Side-chain requirements of a nanobody against ribosomal protein eL19

The starting design is a nanobody that sits against a mostly helical surface of the large ribosomal subunit protein eL19, meeting it with all three CDRs and part of the framework. Every structure and outcome described here comes from comparing computed models, and none has been measured. Residues are numbered sequentially along each chain, without an antibody numbering scheme.

The target sequence is: MPTPDLTLQKRLAAEILGVGVSRIWIDPKQVDRVAEAITREDVKRLIKEGVIQVKPVKGNSRERWRKRHEQRKKGRRRGPGRRKGDASARRDPKEEWMNRIRKIRRYLRWLRDHGIIDRRTYRRLYMLAKGGAFHSLNHLKTYLKEQGIVQNPP

The starting nanobody is: ELQLVESGGGLVQAGGSLTVSCAASGRSIRFYLMGWSRQAPGKERELVAGISPDGGIYYADTVKGRFTISRDNAKNTLYLQMNSLKPEDTAMYYCAAMDIDSPDDDRDYWGQGTQVTVSG

Predicted complex (target, then binder):
Amino acid sequence: MPTPDLTLQKRLAAEILGVGVSRIWIDPKQVDRVAEAITREDVKRLIKEGVIQVKPVKGNSRERWRKRHEQRKKGRRRGPGRRKGDASARRDPKEEWMNRIRKIRRYLRWLRDHGIIDRRTYRRLYMLAKGGAFHSLNHLKTYLKEQGIVQNPP
Amino acid sequence: ELQLVESGGGLVQAGGSLTVSCAASGRSIRFYLMGWSRQAPGKERELVAGISPDGGIYYADTVKGRFTISRDNAKNTLYLQMNSLKPEDTAMYYCAAMDIDSPDDDRDYWGQGTQVTVSG
């Protein structure tokens, strides 16, 4: 039997998930069910059910991120180019702020999980971070040292 | 996927020295927050030493001056040199790692542990 044409469904799923169509995986056991989905809502349901998923990229995304991270350490890939002024064109300020807060929270969890700070201290620092008290991980480390919470934060 | 395997534990006399190693595979450790945690029976886990990607080093007060953490990125290996060992240092020693900069992987990676027993 010929395989149903799933071009529409892949395109809709790609639009909904914000990825390229080549990244869309469709459960081969349920191809006929996917072929019947003609609306965005139908495709959303299939995504929720796991019938349509996003494929892993080239093994895993962590290796790709790690390669970019190594290039930054060597001083390469510093600037993406000019758009509406140099600073604003380099990166999305909201995404960068969220990445900073996630990094700070991950670090606080590490400190708690390894016994460096107790749960009460973790909760207090977490709430300070949520309230915007720390602008970077280095700022947090300086705060920890100044307050005597951690003498030499790693 | 990062995998950590500790080795070098054993039985040693009080006042002696021991080096434990953590061989890593699957990923380079150079960008990980790494540490040695220990746990004795009935006690909470304690980070005795940590090392960050930028080279910041932490030691617990209980081991300062006696333990040295180091990392060899070429061998992808983390070390803990333990000197002037005391019976209180008896514990299972675990290697741990976390990629502080990863946007989508916040797992702590742990080895199986290596037992250090200090007698006398």

In CDR3, M98 rests on the target's R106 and W110, and I100 on its K103, Y107 and L137. The binder's D101 and D106 form salt bridges with target K103 and R109, respectively, while its D108 lies against target W110, near the like charge of target D113. L33 of CDR1 meets the target's Y107, W110 and P154, and Y58 of CDR2 covers its I116, V150 and P154. Framework residues S37, L47 and the binder's own W110 gather around target H114.

The first mutant, S28D/M98Y/I100E, is predicted to hurt binding severely. It cannot be placed reliably on the target, so its contacts are unknown. Binder S28 has no stable contact to lose, but tyrosine may crowd the site of M98, and glutamate brings a charge to the largely nonpolar site of I100. The three effects cannot be separated.

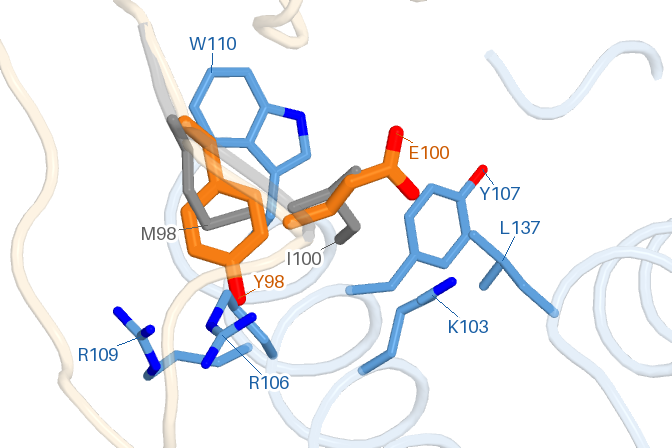
I100E and M98Y beside target K103, R106, Y107 and W110, with old side chains in gray, new ones in orange and target residues in blue. Here and below, any dashes link polar atoms that lie close in one sampled model; only those that persist from model to model count as bonds in the text.

The single edit L33F weakens predicted affinity relative to the starting design. Leucine fits against target Y107, W110 and P154, whereas the phenylalanine mutant has no dependable pose. Both side chains are hydrophobic, which suggests a problem of size or shape.

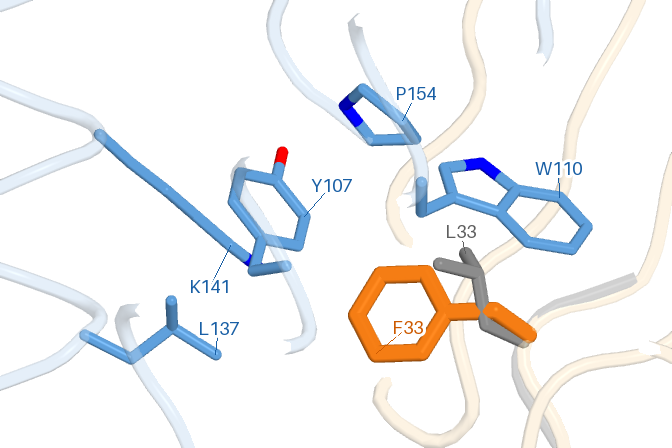
L33F among target Y107, W110 and P154.

In silico, the affinity of R30S/Y58H/I100L improves over the start, making it the best design so far. Binder position 30 has no lasting contact before or after. Histidine 58 keeps target I116 and P154, gives up V150 and adds a hydrogen bond to the backbone of N152. Leucine 100 retains target K103, Y107 and a backbone hydrogen bond to R106, trading packing on L137 for packing on R106. The pose also shifts, bringing CDR1 against target W25 and Q53. Any of these differences could contribute, and all three edits are carried forward.

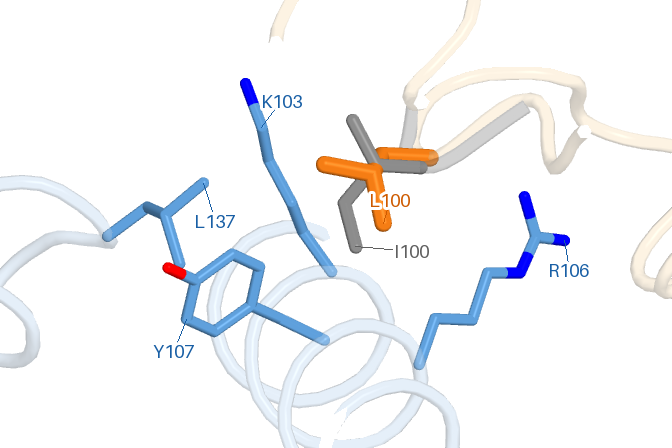
I100L with target K103, R106, Y107 and L137.

Computed against this new background, L33F is strongly negative for binding. The leucine's contacts with target Y107, W110 and P154 again give way to an uncertain placement. Two similar results suggest that this site has little room for a rigid ring.

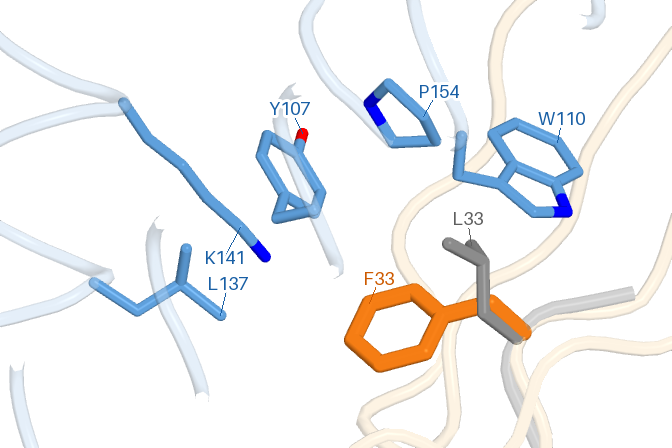
L33F in the new background, near target Y107, W110 and P154.

The D54T/G56Y/L100F mutant looks, in the model, like a much worse binder than the best design so far. Before the edits, binder D54 only grazes target N138 and K141, and binder G56 grazes P154, while L100 lies against target K103, R106 and Y107. No credible pose emerges afterwards. Either new ring might obstruct the fit, although neither is tested alone.

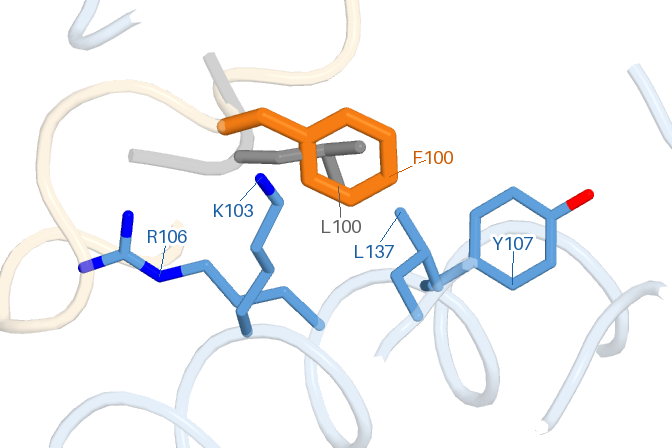
L100F alongside target K103, R106, Y107 and L137.

The S28P edit is predicted to help binding and is kept. Serine touches target W25 and makes a backbone hydrogen bond to target Q53, whereas proline has no persistent partner. As the pose shifts, neighbouring CDR1 residues also release target Q53 and P56. These losses do not explain the gain, though proline may restrict the loop to a useful shape.

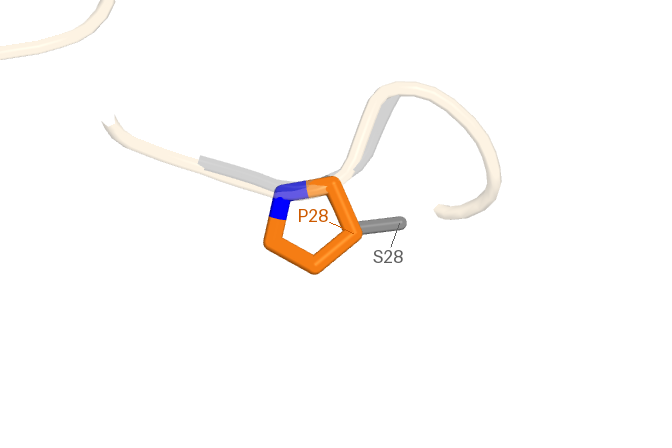
S28P, with no target residue close enough to be drawn.

With I51T/I57G/M98L, expected affinity for the target weakens sharply, and no reliable pose remains. The two isoleucines only brush the target's C-terminal tail, while M98 lies on target R106 and W110. Branched leucine may fail to follow methionine's flexible reach, or removing the isoleucines may destabilize CDR2.

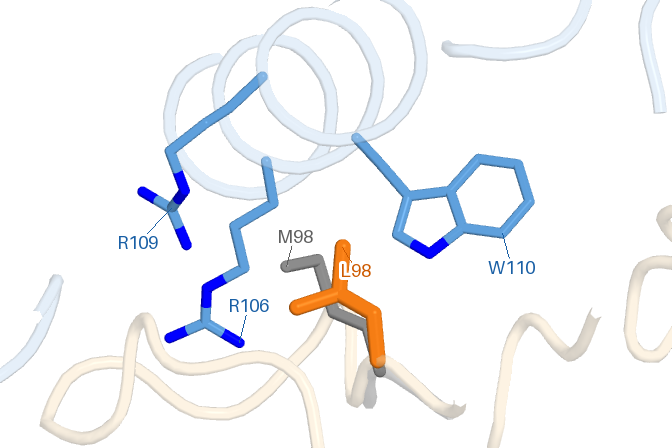
M98L next to target R106, R109 and W110.

In silico, the affinity of L100W falls far below that of the best design so far. Leucine's fit against target K103, R106 and Y107 is replaced by no convincing arrangement. Because this edit stands alone, it gives more direct support to the inference that a large aromatic side chain overfills the site.

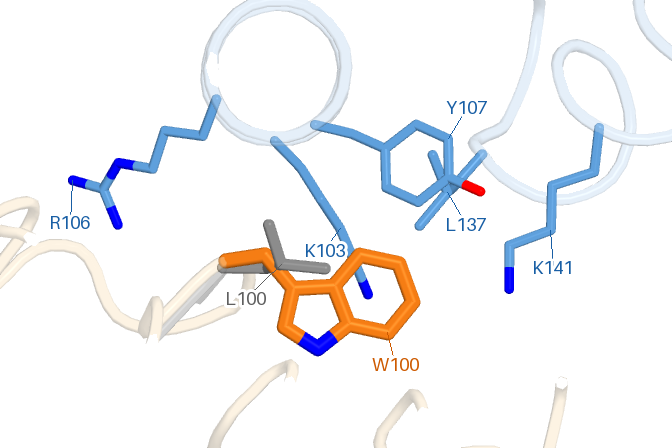
L100W with target K103, R106, Y107, L137 and K141.

The computed outcome of G56E/D106Y/D108S is strongly negative for binding. Binder residue 56 still only skims target P154. Tyrosine 106 preserves packing on target R106 and a backbone hydrogen bond to R109, but cannot form the salt bridge. Serine 108 loses the hydrogen bond that aspartate by now makes to target H114. The shifted pose also breaks a salt bridge from binder D54 to target K141 and parts binder H58 from target I116. Removing two acids from beside a basic helix is a plausible cause.

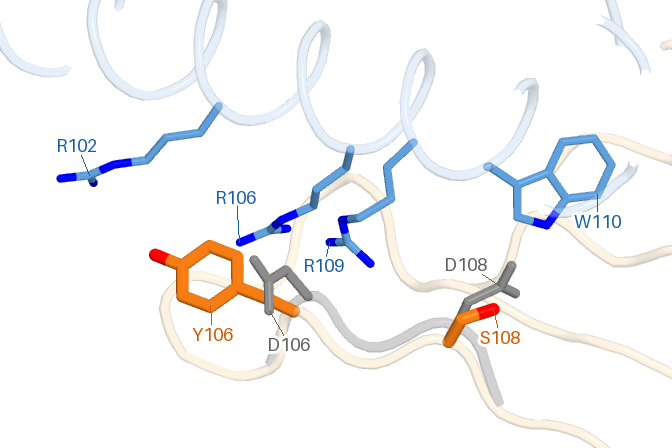
D106Y and D108S facing target R102, R106, R109 and W110.

As modelled, S102P/P103G/D104S looks like a worse binder than the best design so far. Proline 102 keeps a backbone hydrogen bond to target R106 and adds packing on target N99 and R102, glycine 103 makes little contact, and serine 104 gains hydrogen bonds to target R106. The pose moves, however, placing binder R27 near both the opposite charge of target D42 and the like charge of target R45. Binder D101 loses its salt bridge to target K103, and binder L100 and D106 lose backbone hydrogen bonds. The new contacts apparently do not repay these losses.

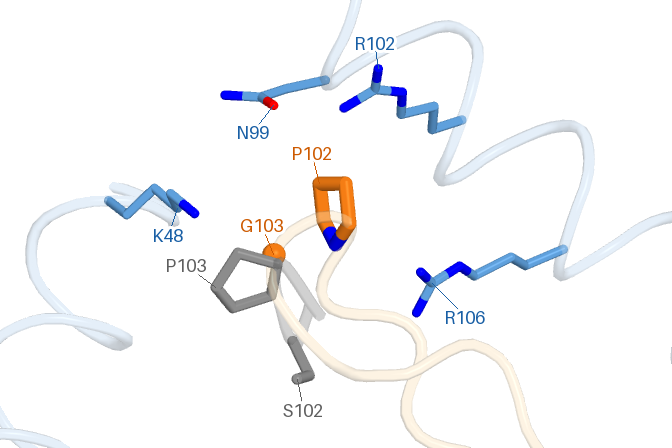
S102P and P103G near target K48, N99, R102 and R106.

The D108N edit hurts predicted binding. Aspartate hydrogen-bonds to target H114, but asparagine makes only glancing contact with target W110, D113 and H114. The pose shifts, and binder D54 and H58 again let go of target K141 and I116. Since the amide is about the same size as the acid, the carboxylate itself seems to matter, perhaps as the stronger hydrogen-bond acceptor.

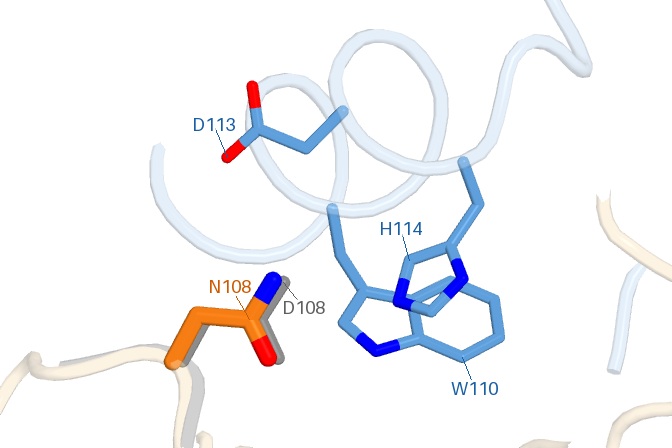
D108N beside target W110, D113 and H114.

For L100Y/D106W/D108Y, modelled affinity for the target is greatly weakened. Aromatic rings replace the leucine on target K103, R106 and Y107 and the acids that engage target R109 and H114. With no trustworthy pose the cause cannot be assigned, but the result agrees with earlier mutants at these positions.

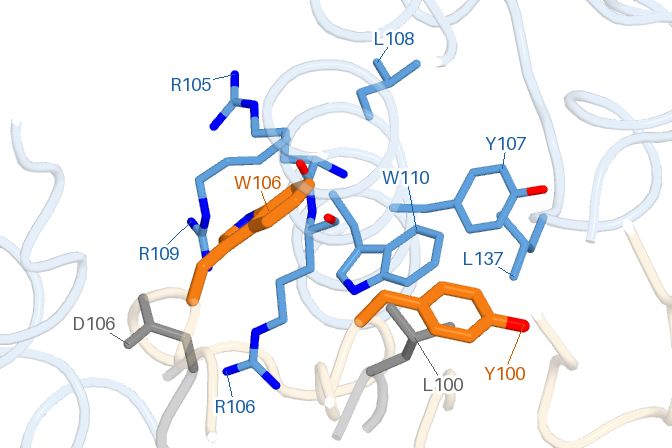
D106W and L100Y among target R106, Y107, R109, W110 and L137.

In silico, the affinity of D104L declines steeply relative to the best design so far. Aspartate has no regular partner, and leucine finds one in target I47. Yet the pose changes, drawing CDR1 onto target W25, G50 and Q53 and breaking the hydrogen bond from binder D108 to target H114. The added hydrophobic group may favor a poorer orientation, though the contacts hardly explain so large a decline.

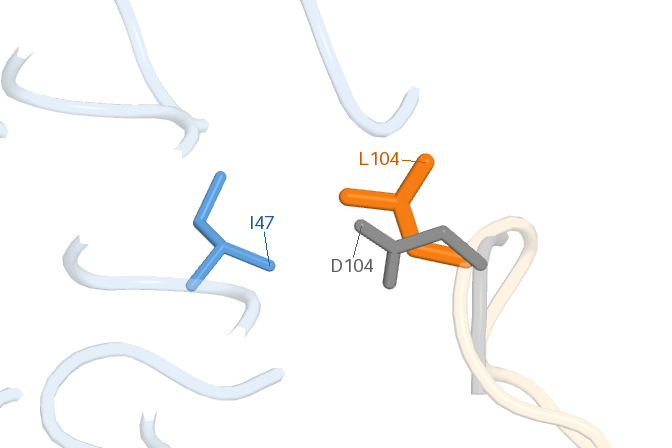
D104L with target I47.

Computed against the best design so far, D108E is positive for binding and is carried forward. Aspartate hydrogen-bonds to target H114, whereas glutamate bonds to both W110 and H114 of the target and also lies against the histidine. Binder S52 settles onto target P154 in the adjusted pose. The extra methylene probably lets the same charged group reach both rings.

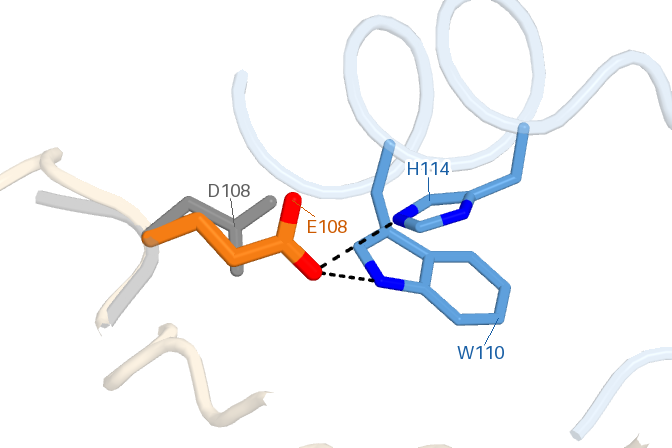
D108E beside target W110 and H114.

The S102K edit is expected to hurt binding. Lysine keeps serine's backbone hydrogen bond to target R106, but the pose shifts, again placing binder R27 near target D42 and R45. Binder D99 loses its backbone hydrogen bond to target R106, and binder E108 its packing on H114. A positive charge may be unwelcome beside this basic helix, although charge would not account for the earlier mutant containing S102P.

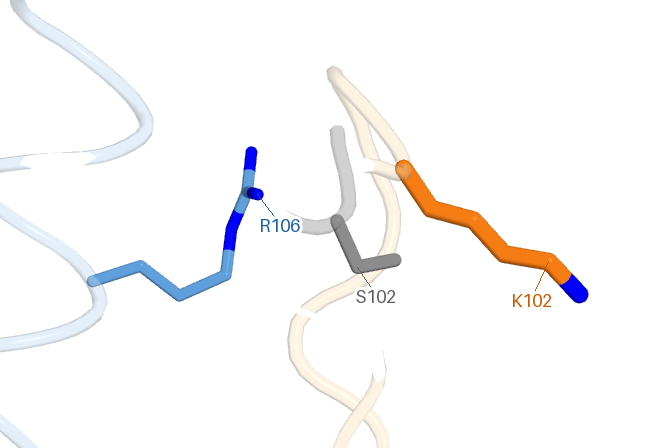
S102K next to target R106.

In the prediction, R27Q/F31L/G50Y looks like a far worse binder than the best design so far. Binder R27 has no settled contact, F31 only brushes the target's G50, and the binder's own G50 just reaches target P154. The mutant has no well-defined pose. Such light contacts explain little, though tyrosine may not fit where glycine sits.

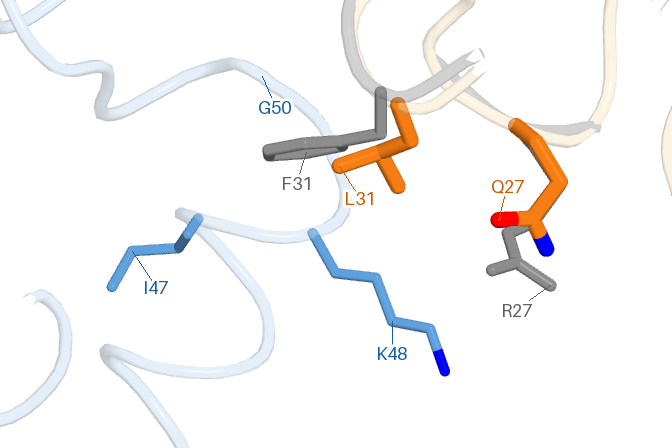
F31L and R27Q near target I47, K48 and G50.

The best design overall is therefore S28P/R30S/Y58H/I100L/D108E. It is predicted to bind far better than the start, with a confidently modelled interface in which binder P28 now rests on target E49.

Its sequence is: ELQLVESGGGLVQAGGSLTVSCAASGRPISFYLMGWSRQAPGKERELVAGISPDGGIHYADTVKGRFTISRDNAKNTLYLQMNSLKPEDTAMYYCAAMDLDSPDDDREYWGQGTQVTVSG

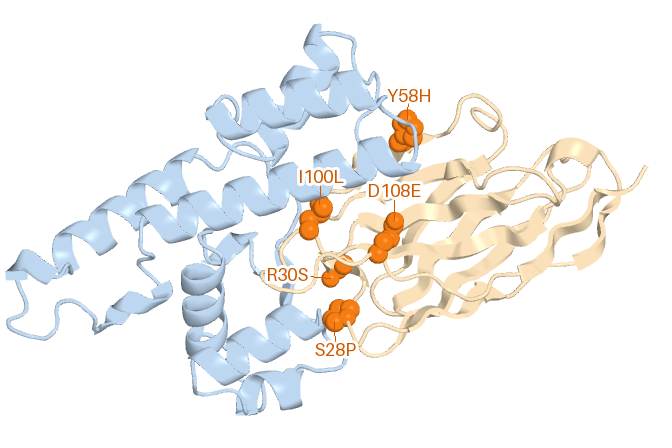
The final complex, with the target in pale blue, the binder in pale orange and side chains that differ from the start as orange spheres.

The predictions favor a binder that covers the target helix from K103 to H114 with medium-sized nonpolar side chains and flanking acids. Binder L33, M98 and L100 supply the packing around target R106, Y107 and W110, supported by framework L47 and W110 at target H114. Binder D101 and D106 pair with target K103 and R109, and position 108 does best with glutamate, ahead of aspartate and then asparagine. In CDR2, D54 pairs with target K141, while S52 and H58 hold the target's tail. Proline is favored at binder position 28, and serine at 102, where the backbone bonds to target R106. Of the retained edits, only S28P and D108E are shown to help individually.

The predictions disfavor phenylalanine at binder position 33, tryptophan and probably other aromatics at 100, lysine at 102, leucine at 104 and loss of the acid at 108. They also caution against gaining peripheral contacts at the cost of hydrogen bonds and salt bridges along this helix.